# Editing a minibinder against Acinetobacter TonB

The starting design was an 89-residue minibinder that laid three strands and their neighbouring loops against Acinetobacter TonB, a protein that energizes transport across the outer membrane. All structures and binding effects here were computed rather than measured, and may be mistaken.

TonB sequence: MQKQTAETTQKSTQQNTSVPEEKFDVSNYKPANKAPPKYPEQALDRRLEGDCTIAYTVNAQGRVENPKAQGDCHPLFVRPALQAAKQFQYQPRKVNGQAVAVQNVKNTFQFRLAGAS

Starting binder: MEKYEGELEANGKKYKIYVFRDKDLPNLLTVYVPSKNKAYILQLNEDGSLDEIMIDNEDFDMELFRSFAKKLGIPVDEKKLKEFEKKLQ

Modelled complex:
Amino acid sequence: MQKQTAETTQKSTQQNTSVPEEKFDVSNYKPANKAPPKYPEQALDRRLEGDCTIAYTVNAQGRVENPKAQGDCHPLFVRPALQAAKQFQYQPRKVNGQAVAVQNVKNTFQFRLAGAS
Amino acid sequence: MEKYEGELEANGKKYKIYVFRDKDLPNLLTVYVPSKNKAYILQLNEDGSLDEIMIDNEDFDMELFRSFAKKLGIPVDEKKLKEFEKKLQ
């Protein structure tokens, strides 16, 4: 039996209104948990693989807001990738002891079939 | 999940459509057209305008899309549509 796996890769851009001397690398801002997305049955039946990048804001509580699929995402992967991203929890970023939102956080989900036959 | 049925006209033909919306993903609409066996996934901005169109087999029918976008009240930027058409060529 083929095991379905979907992996996540985080890509980020920084959009921040705080003081510019900060060295926050959004690309290294990763969730504390990395539950994989569900591999959709239609994609399994077609043996379809691909990437799906989801962009979002991480709020001051470390939760994902406004997740959006990017143009790389095959339609069958959009919903499972969005659902997985909504489940991510981040350690809140603190600036001067205050939790702040982080915009333009990205994660690339990799939908791959085990054994790639 | 919210489901709606409807009809619309495009290319001189009537189409049955089904529109699906998951309350957990309020900015994502799926429009299924049974006669074409085709689903259009529309990702919306928070203001309800169109952000991205995703389809499975690259058979994009512009008149049909305009018809269901109008019926659904989705504002569509003509520049964005032209960019989308280029991606499907």

Binder strand residues L28, I41 and M54 covered a nonpolar helical patch formed by TonB P75, V78 and L82, with binder L25 alongside. Binder Q43 hydrogen-bonded to the backbone of TonB A69 in the adjoining loop. Binder D22 and D56 formed salt bridges with TonB R79 and R46, respectively.

Each candidate was built from, and compared with, the parent sequence, meaning the best design up to that point. Edits always refer to the binder.

## A39L

Binder A39, on strand 4, had no steady contact with TonB. With leucine there, predicted affinity rose, and A39L entered the parent sequence. The new side chain only grazed TonB P75, but may have extended the nonpolar cover at the edge of the patch.

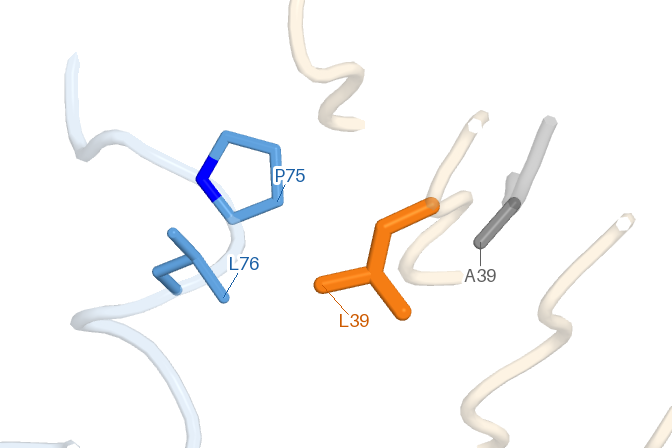
A39L near TonB P75 and L76, with the old side chain gray, the new one orange and target residues blue. Only one of the repeated predictions is pictured each time, with dashes for its possible hydrogen bonds; the description keeps to bonds found in a majority of the models.

## E52L+M54E

On binder strand 5, E52 rested against TonB G71, and M54 against TonB A69, G71 and V78. The pair of edits was predicted to diminish binding sharply and was dropped. No reliable bound arrangement emerged. Placing a charge against a nonpolar surface was a plausible cause, though either edit could have contributed.

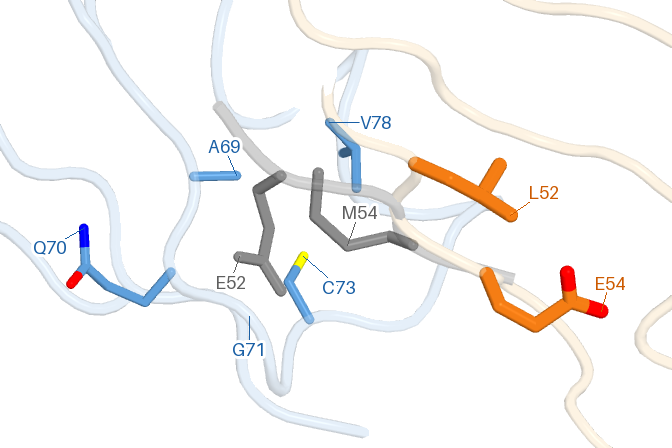
E52L+M54E overlaid on the parent's pose, near TonB A69, G71 and V78.

## L25N+D51T

Binder loop residue L25 lay against TonB R79, L82, Q83 and K86, while D51 on strand 5 formed a salt bridge with TonB K68. This candidate underperformed badly in silico. Its placement on TonB was uncertain, perhaps because it gave up nonpolar packing and a charge pair together.

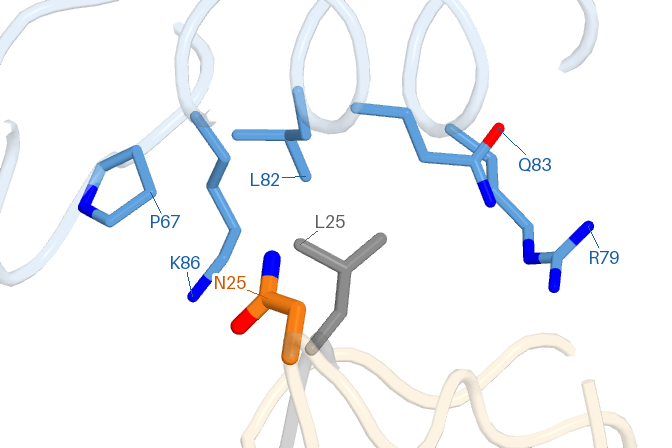
L25N overlaid on the parent's pose, near TonB R79, L82, Q83 and K86.

## D22A+D51N

Binder D22 paired with TonB R79 and hydrogen-bonded to TonB Q83, and binder D51 paired with TonB K68. Predicted affinity fell steeply when both acids were replaced. The new residues only brushed their former basic partners. The lost salt bridges probably mattered, although their separate contributions were unresolved.

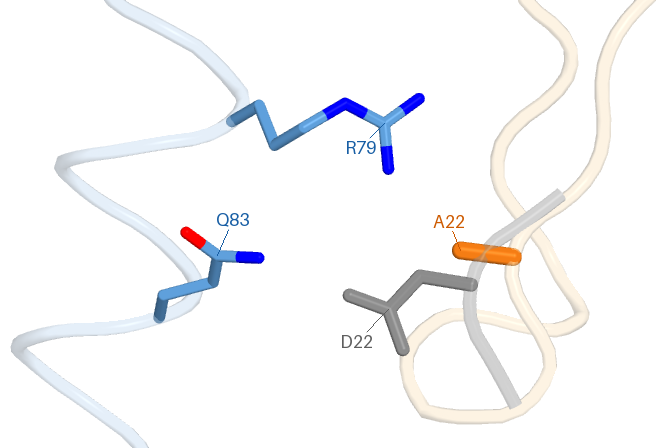
D22A beside TonB R79 and Q83.

## E46D+D56R

In the binder's loops, E46 lightly touched TonB N66, and D56 formed a salt bridge with TonB R46. Predicted binding was reduced. Binder D46 made no steady contact, R56 settled against TonB H74 and P75 without the bridge, and binder D51 stopped packing against TonB K68. A positive charge near the target's arginine may have been unfavorable.

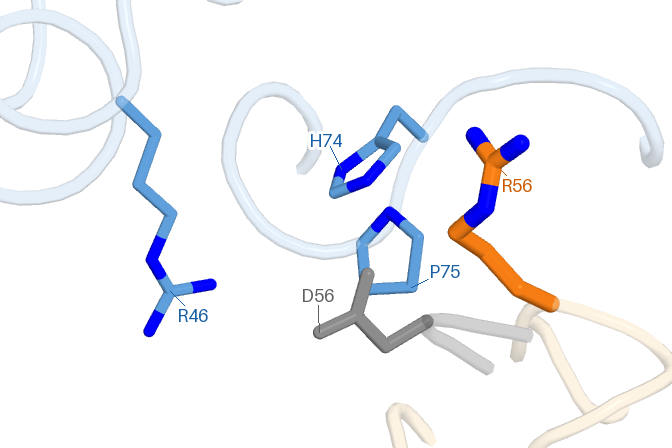
D56R with TonB R46, H74 and P75.

## L39W+Q43Y

On binder strand 4, L39 grazed TonB P75, while Q43 lay against TonB K68 and A69 and hydrogen-bonded to the latter's backbone. Introducing both aromatics greatly reduced predicted binding. The complex could not be modelled with confidence. Crowding by either ring, or loss of the glutamine's hydrogen bond, could have been responsible.

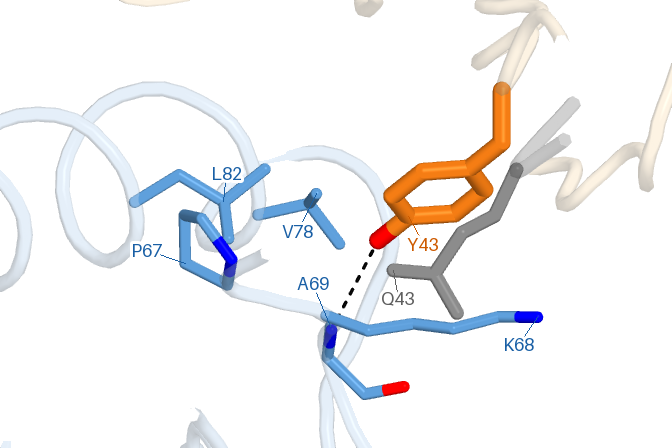
Q43Y among TonB K68, A69, V78 and L82.

## S49T+D56E

Binder loop residue S49 had no steady target contact, and D56 was paired with TonB R46. The candidate outperformed the parent sequence in silico, and both edits were carried forward. Binder T49 stayed off the interface, whereas E56 kept the salt bridge, hydrogen-bonded to TonB H74 and packed against TonB H74 and P75. Glutamate's longer reach offered a likely explanation, but neither edit was tested alone.

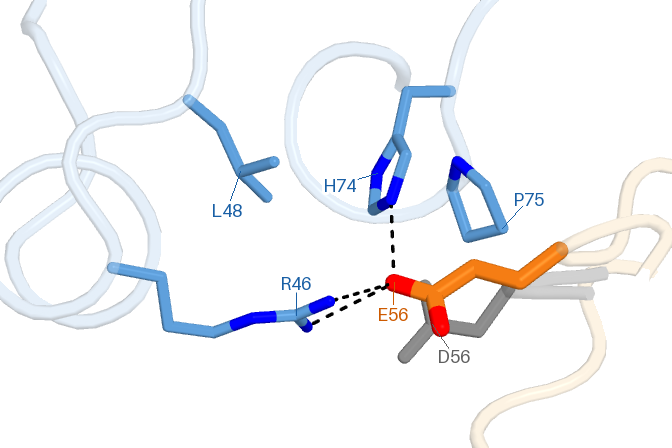
D56E beside TonB R46, H74 and P75.

## M54E+M62I

Binder M54 touched TonB G71 and V78, while M62 in helix 1 had no steady partner on the target. Predicted affinity fell far below that of the parent sequence. Binder E54 lay against TonB P75 and V78, and binder L28, Q43 and E52 lost their packing with TonB V78, K68 and G71, respectively. A carboxylate probably suited this nonpolar spot poorly, though M62I could also have played a part.

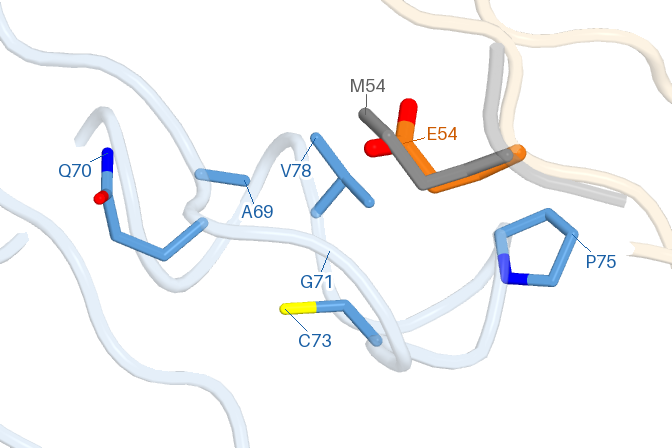
M54E near TonB G71, P75 and V78.

## E56Y

Binder E56 engaged TonB R46 through its charge and also contacted TonB H74 and P75. Tyrosine was predicted to diminish binding severely. No dependable binding geometry was found, suggesting that a bulky neutral ring could not stand in for the acid.

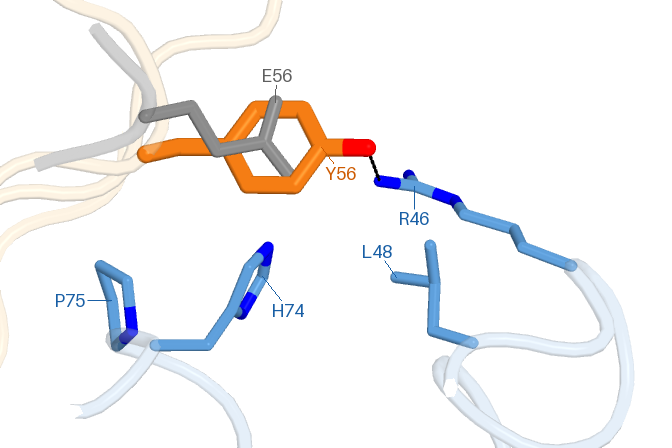
E56Y with TonB R46, H74 and P75.

## D51N+E56W

These edits replaced the binder acids that paired with TonB K68 and R46, respectively. The candidate underperformed by a wide margin in silico. Its position on TonB was unresolved, plausibly because both basic residues lost their partners, with tryptophan's bulk a possible further cost.

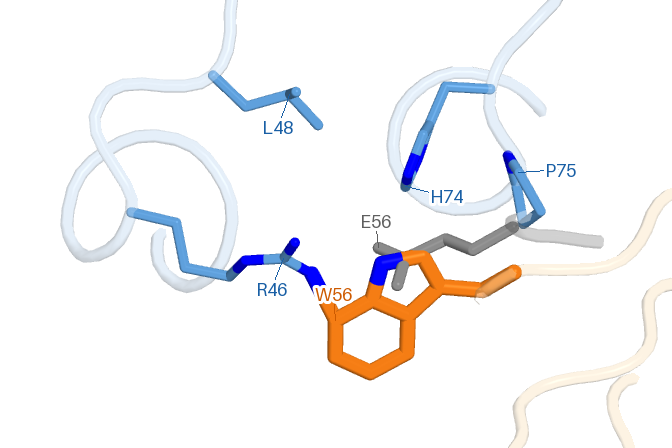
E56W near TonB R46, H74 and P75.

## L25Q

Binder L25 packed against TonB R79 and L82. With glutamine, predicted affinity fell. Q25 kept those neighbours and hydrogen-bonded to TonB R79, as did binder T30, but binder D22 and D51 lost their salt bridges. The new polar contacts apparently did not repay that loss.

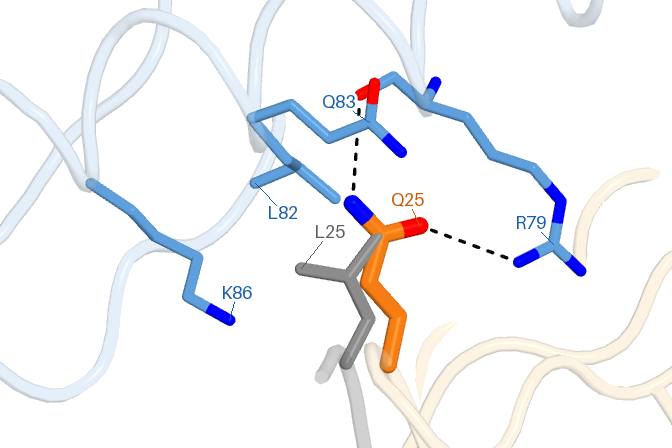
L25Q beside TonB R79, L82, Q83 and K86.

## D24W+K87H

Binder loop residue D24 hydrogen-bonded through its backbone to TonB K86, and K87 in binder helix 2 skimmed TonB G71. Predicted binding was much reduced. The backbone bond survived, but H87 had no steady contact and binder I41 lost its packing against TonB V78. Removing an acid near the target's lysine may have contributed, although the contacts hardly explained so large a drop.

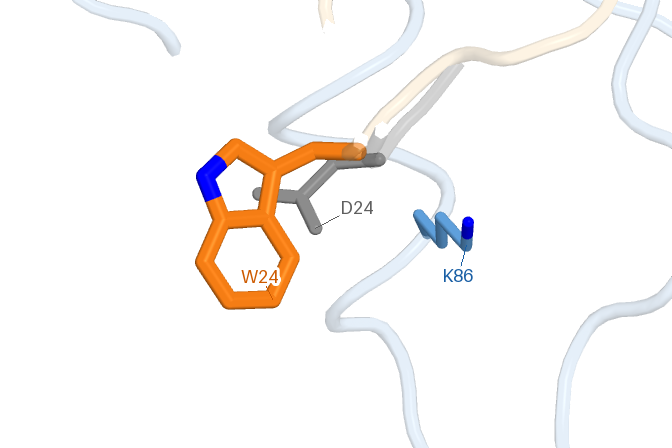
D24W next to TonB K86.

## L39F

Binder L39 lightly touched TonB P75 and L76. The phenylalanine candidate underperformed in silico, even though its ring packed against TonB L76. The contacts gave no clear reason. Since leucine had also beaten alanine, a medium-sized aliphatic group perhaps fitted best.

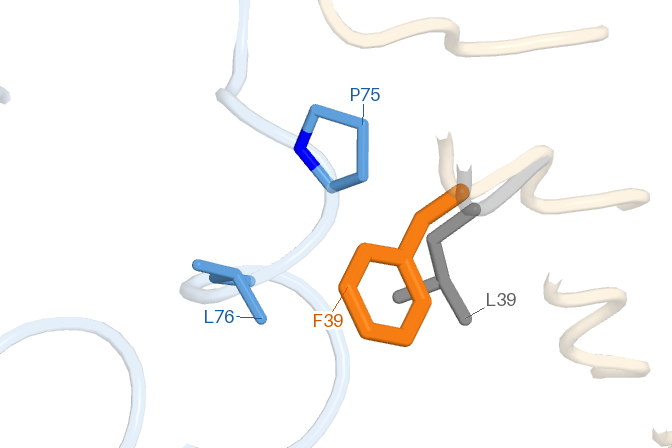
L39F beside TonB P75 and L76.

## M1Q+T30W

Binder M1, at the chain's start, and T30, on strand 3, each grazed TonB R79. Together the edits were predicted to diminish binding greatly. Q1 made no steady contact, and W30 packed against that arginine. Binder L28 lost TonB V78, and binder M54 shifted from TonB G71 to A69, so the large ring may have disturbed the central packing.

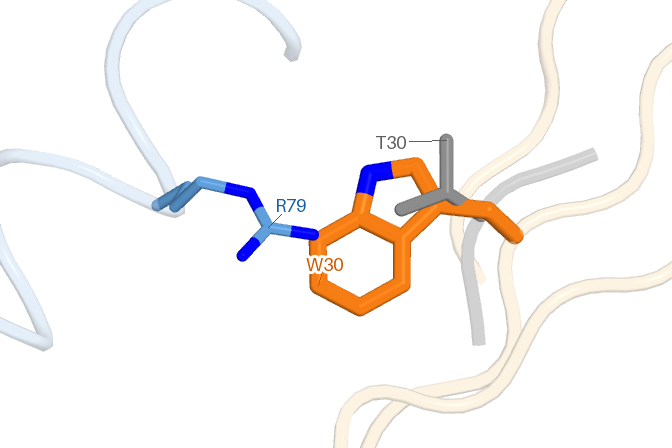
T30W next to TonB R79.

## M1Y+E56Y

Binder M1 brushed TonB R79, while E56 contacted TonB R46, H74 and P75. With tyrosine at both sites, predicted affinity fell sharply. The binder could not be placed reliably, as with E56Y alone, so losing the acid was probably sufficient.

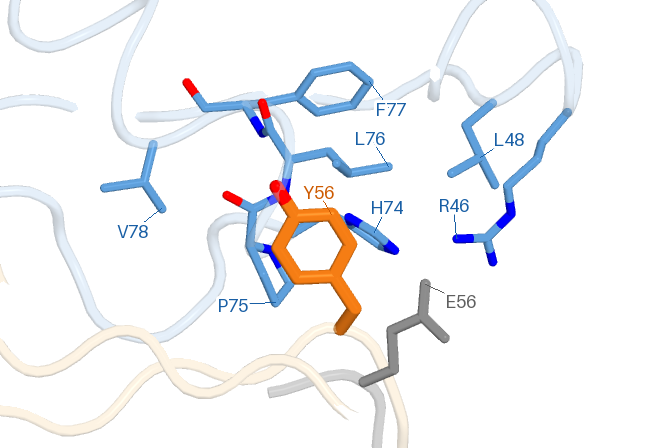
E56Y overlaid on the parent's pose, near TonB R46, H74 and P75.

## M54E

Binder M54, which rested on TonB G71 and V78, was now edited alone. Predicted binding was again strongly reduced. Glutamate sat against TonB P75 and V78, while binder D22, Q43 and E52 lost packing contacts. This edit needed no companion to do harm, likely because burying a charge against nonpolar side chains is costly.

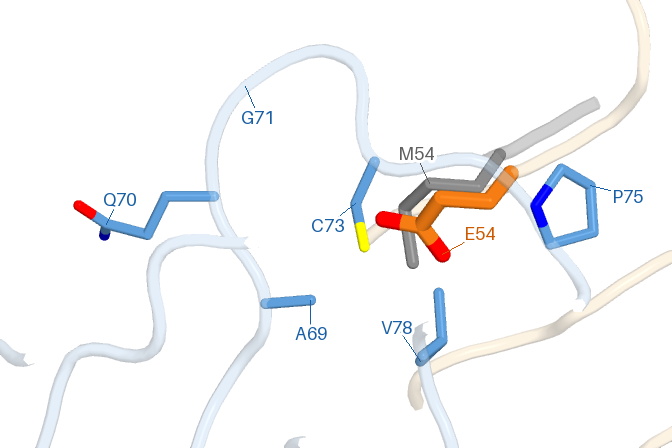
M54E among TonB G71, P75 and V78.

## E52V

Binder E52 lay against G71 in the TonB loop. Valine underperformed heavily in silico and left no trustworthy model of the complex. The modest original contact did not explain this, although the earlier E52L candidate was also consistent with a preference for a long polar side chain.

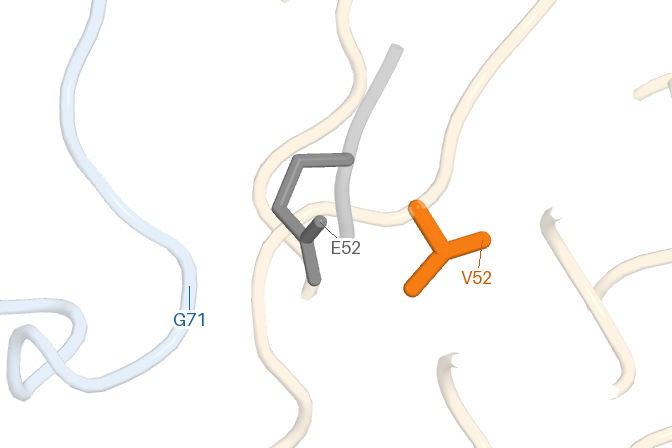
E52V overlaid on the parent's pose, beside TonB G71.

## D24Q

Binder D24 reached TonB K86 through a backbone hydrogen bond. Glutamine was predicted to diminish binding. The bond persisted, as it had with tryptophan, so aspartate may have helped through general charge attraction or by shaping its loop.

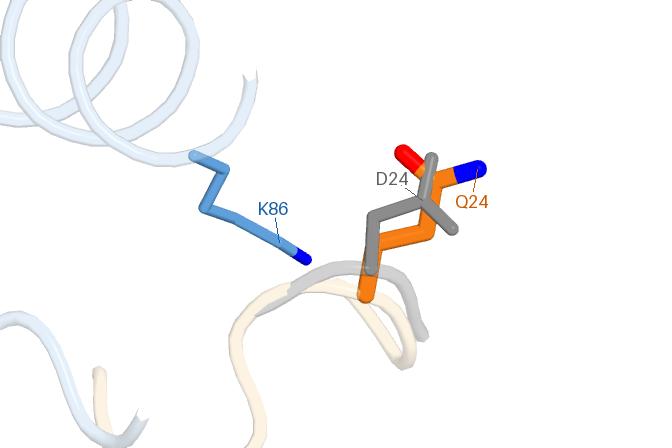
D24Q next to TonB K86.

## I41V+M54F

Binder I41 on strand 4 covered TonB P75 and V78, and M54 on the next strand touched TonB G71 and V78. Predicted binding was improved, and both edits were kept. V41 retained its partners, F54 spread across TonB A69, Q70, G71, C73, P75 and V78, and binder L39 gained packing against TonB L76. The smaller valine may have made room for the ring to fill the space between the target's loop and helix, but neither edit was isolated.

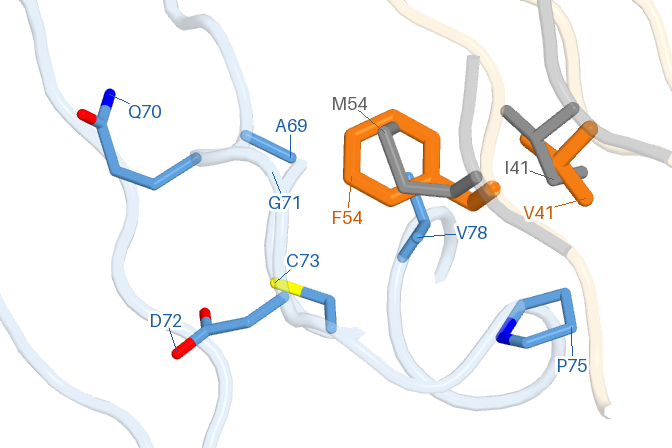
I41V+M54F with TonB A69, Q70, G71, C73, P75 and V78.

## A39L+I41V+S49T+M54F+D56E

The best design carried these five edits. Its predicted binding was greatly improved over the start, and its interface was modelled with confidence.

Final binder: MEKYEGELEANGKKYKIYVFRDKDLPNLLTVYVPSKNKLYVLQLNEDGTLDEIFIENEDFDMELFRSFAKKLGIPVDEKKLKEFEKKLQ

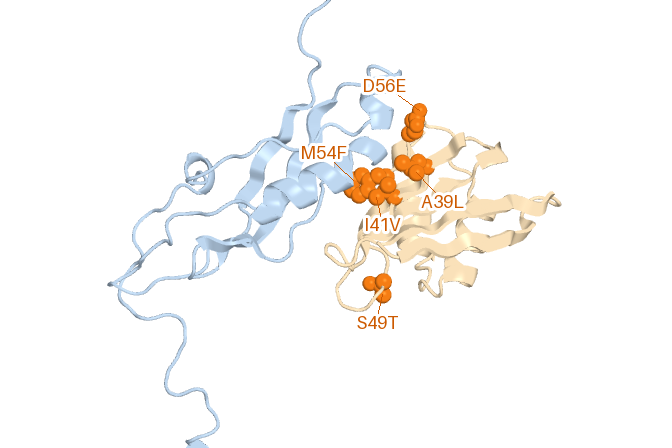
The final complex, with TonB pale blue, the binder pale orange and side chains that differ from the start as orange spheres.

## What TonB wanted from a binder

The predictions favored a nonpolar centre over TonB P75, L76, V78 and L82. The binder supplied it with leucines at 25, 28 and 39 and the pairing of V41 with F54, whose ring also reached the target's loop.

Around that centre, they favored binder acids facing basic target residues: D22 opposite TonB R79, D51 opposite TonB K68 and E56 opposite TonB R46. Support for the first two came from combined edits. Binder D24 and E52 were worth keeping despite their modest contacts, and the best design retained the hydrogen bond from Q43 to the TonB A69 backbone.

The predictions argued against an acid at binder position 54, a polar amide at 25, valine at 52 and aromatic rings at 39 or 56. Candidates with large rings at 24, 30 or 43 also fared poorly, though each carried another edit. An added aromatic was favored only at 54, where it met a broad, largely nonpolar surface beside a smaller neighbour.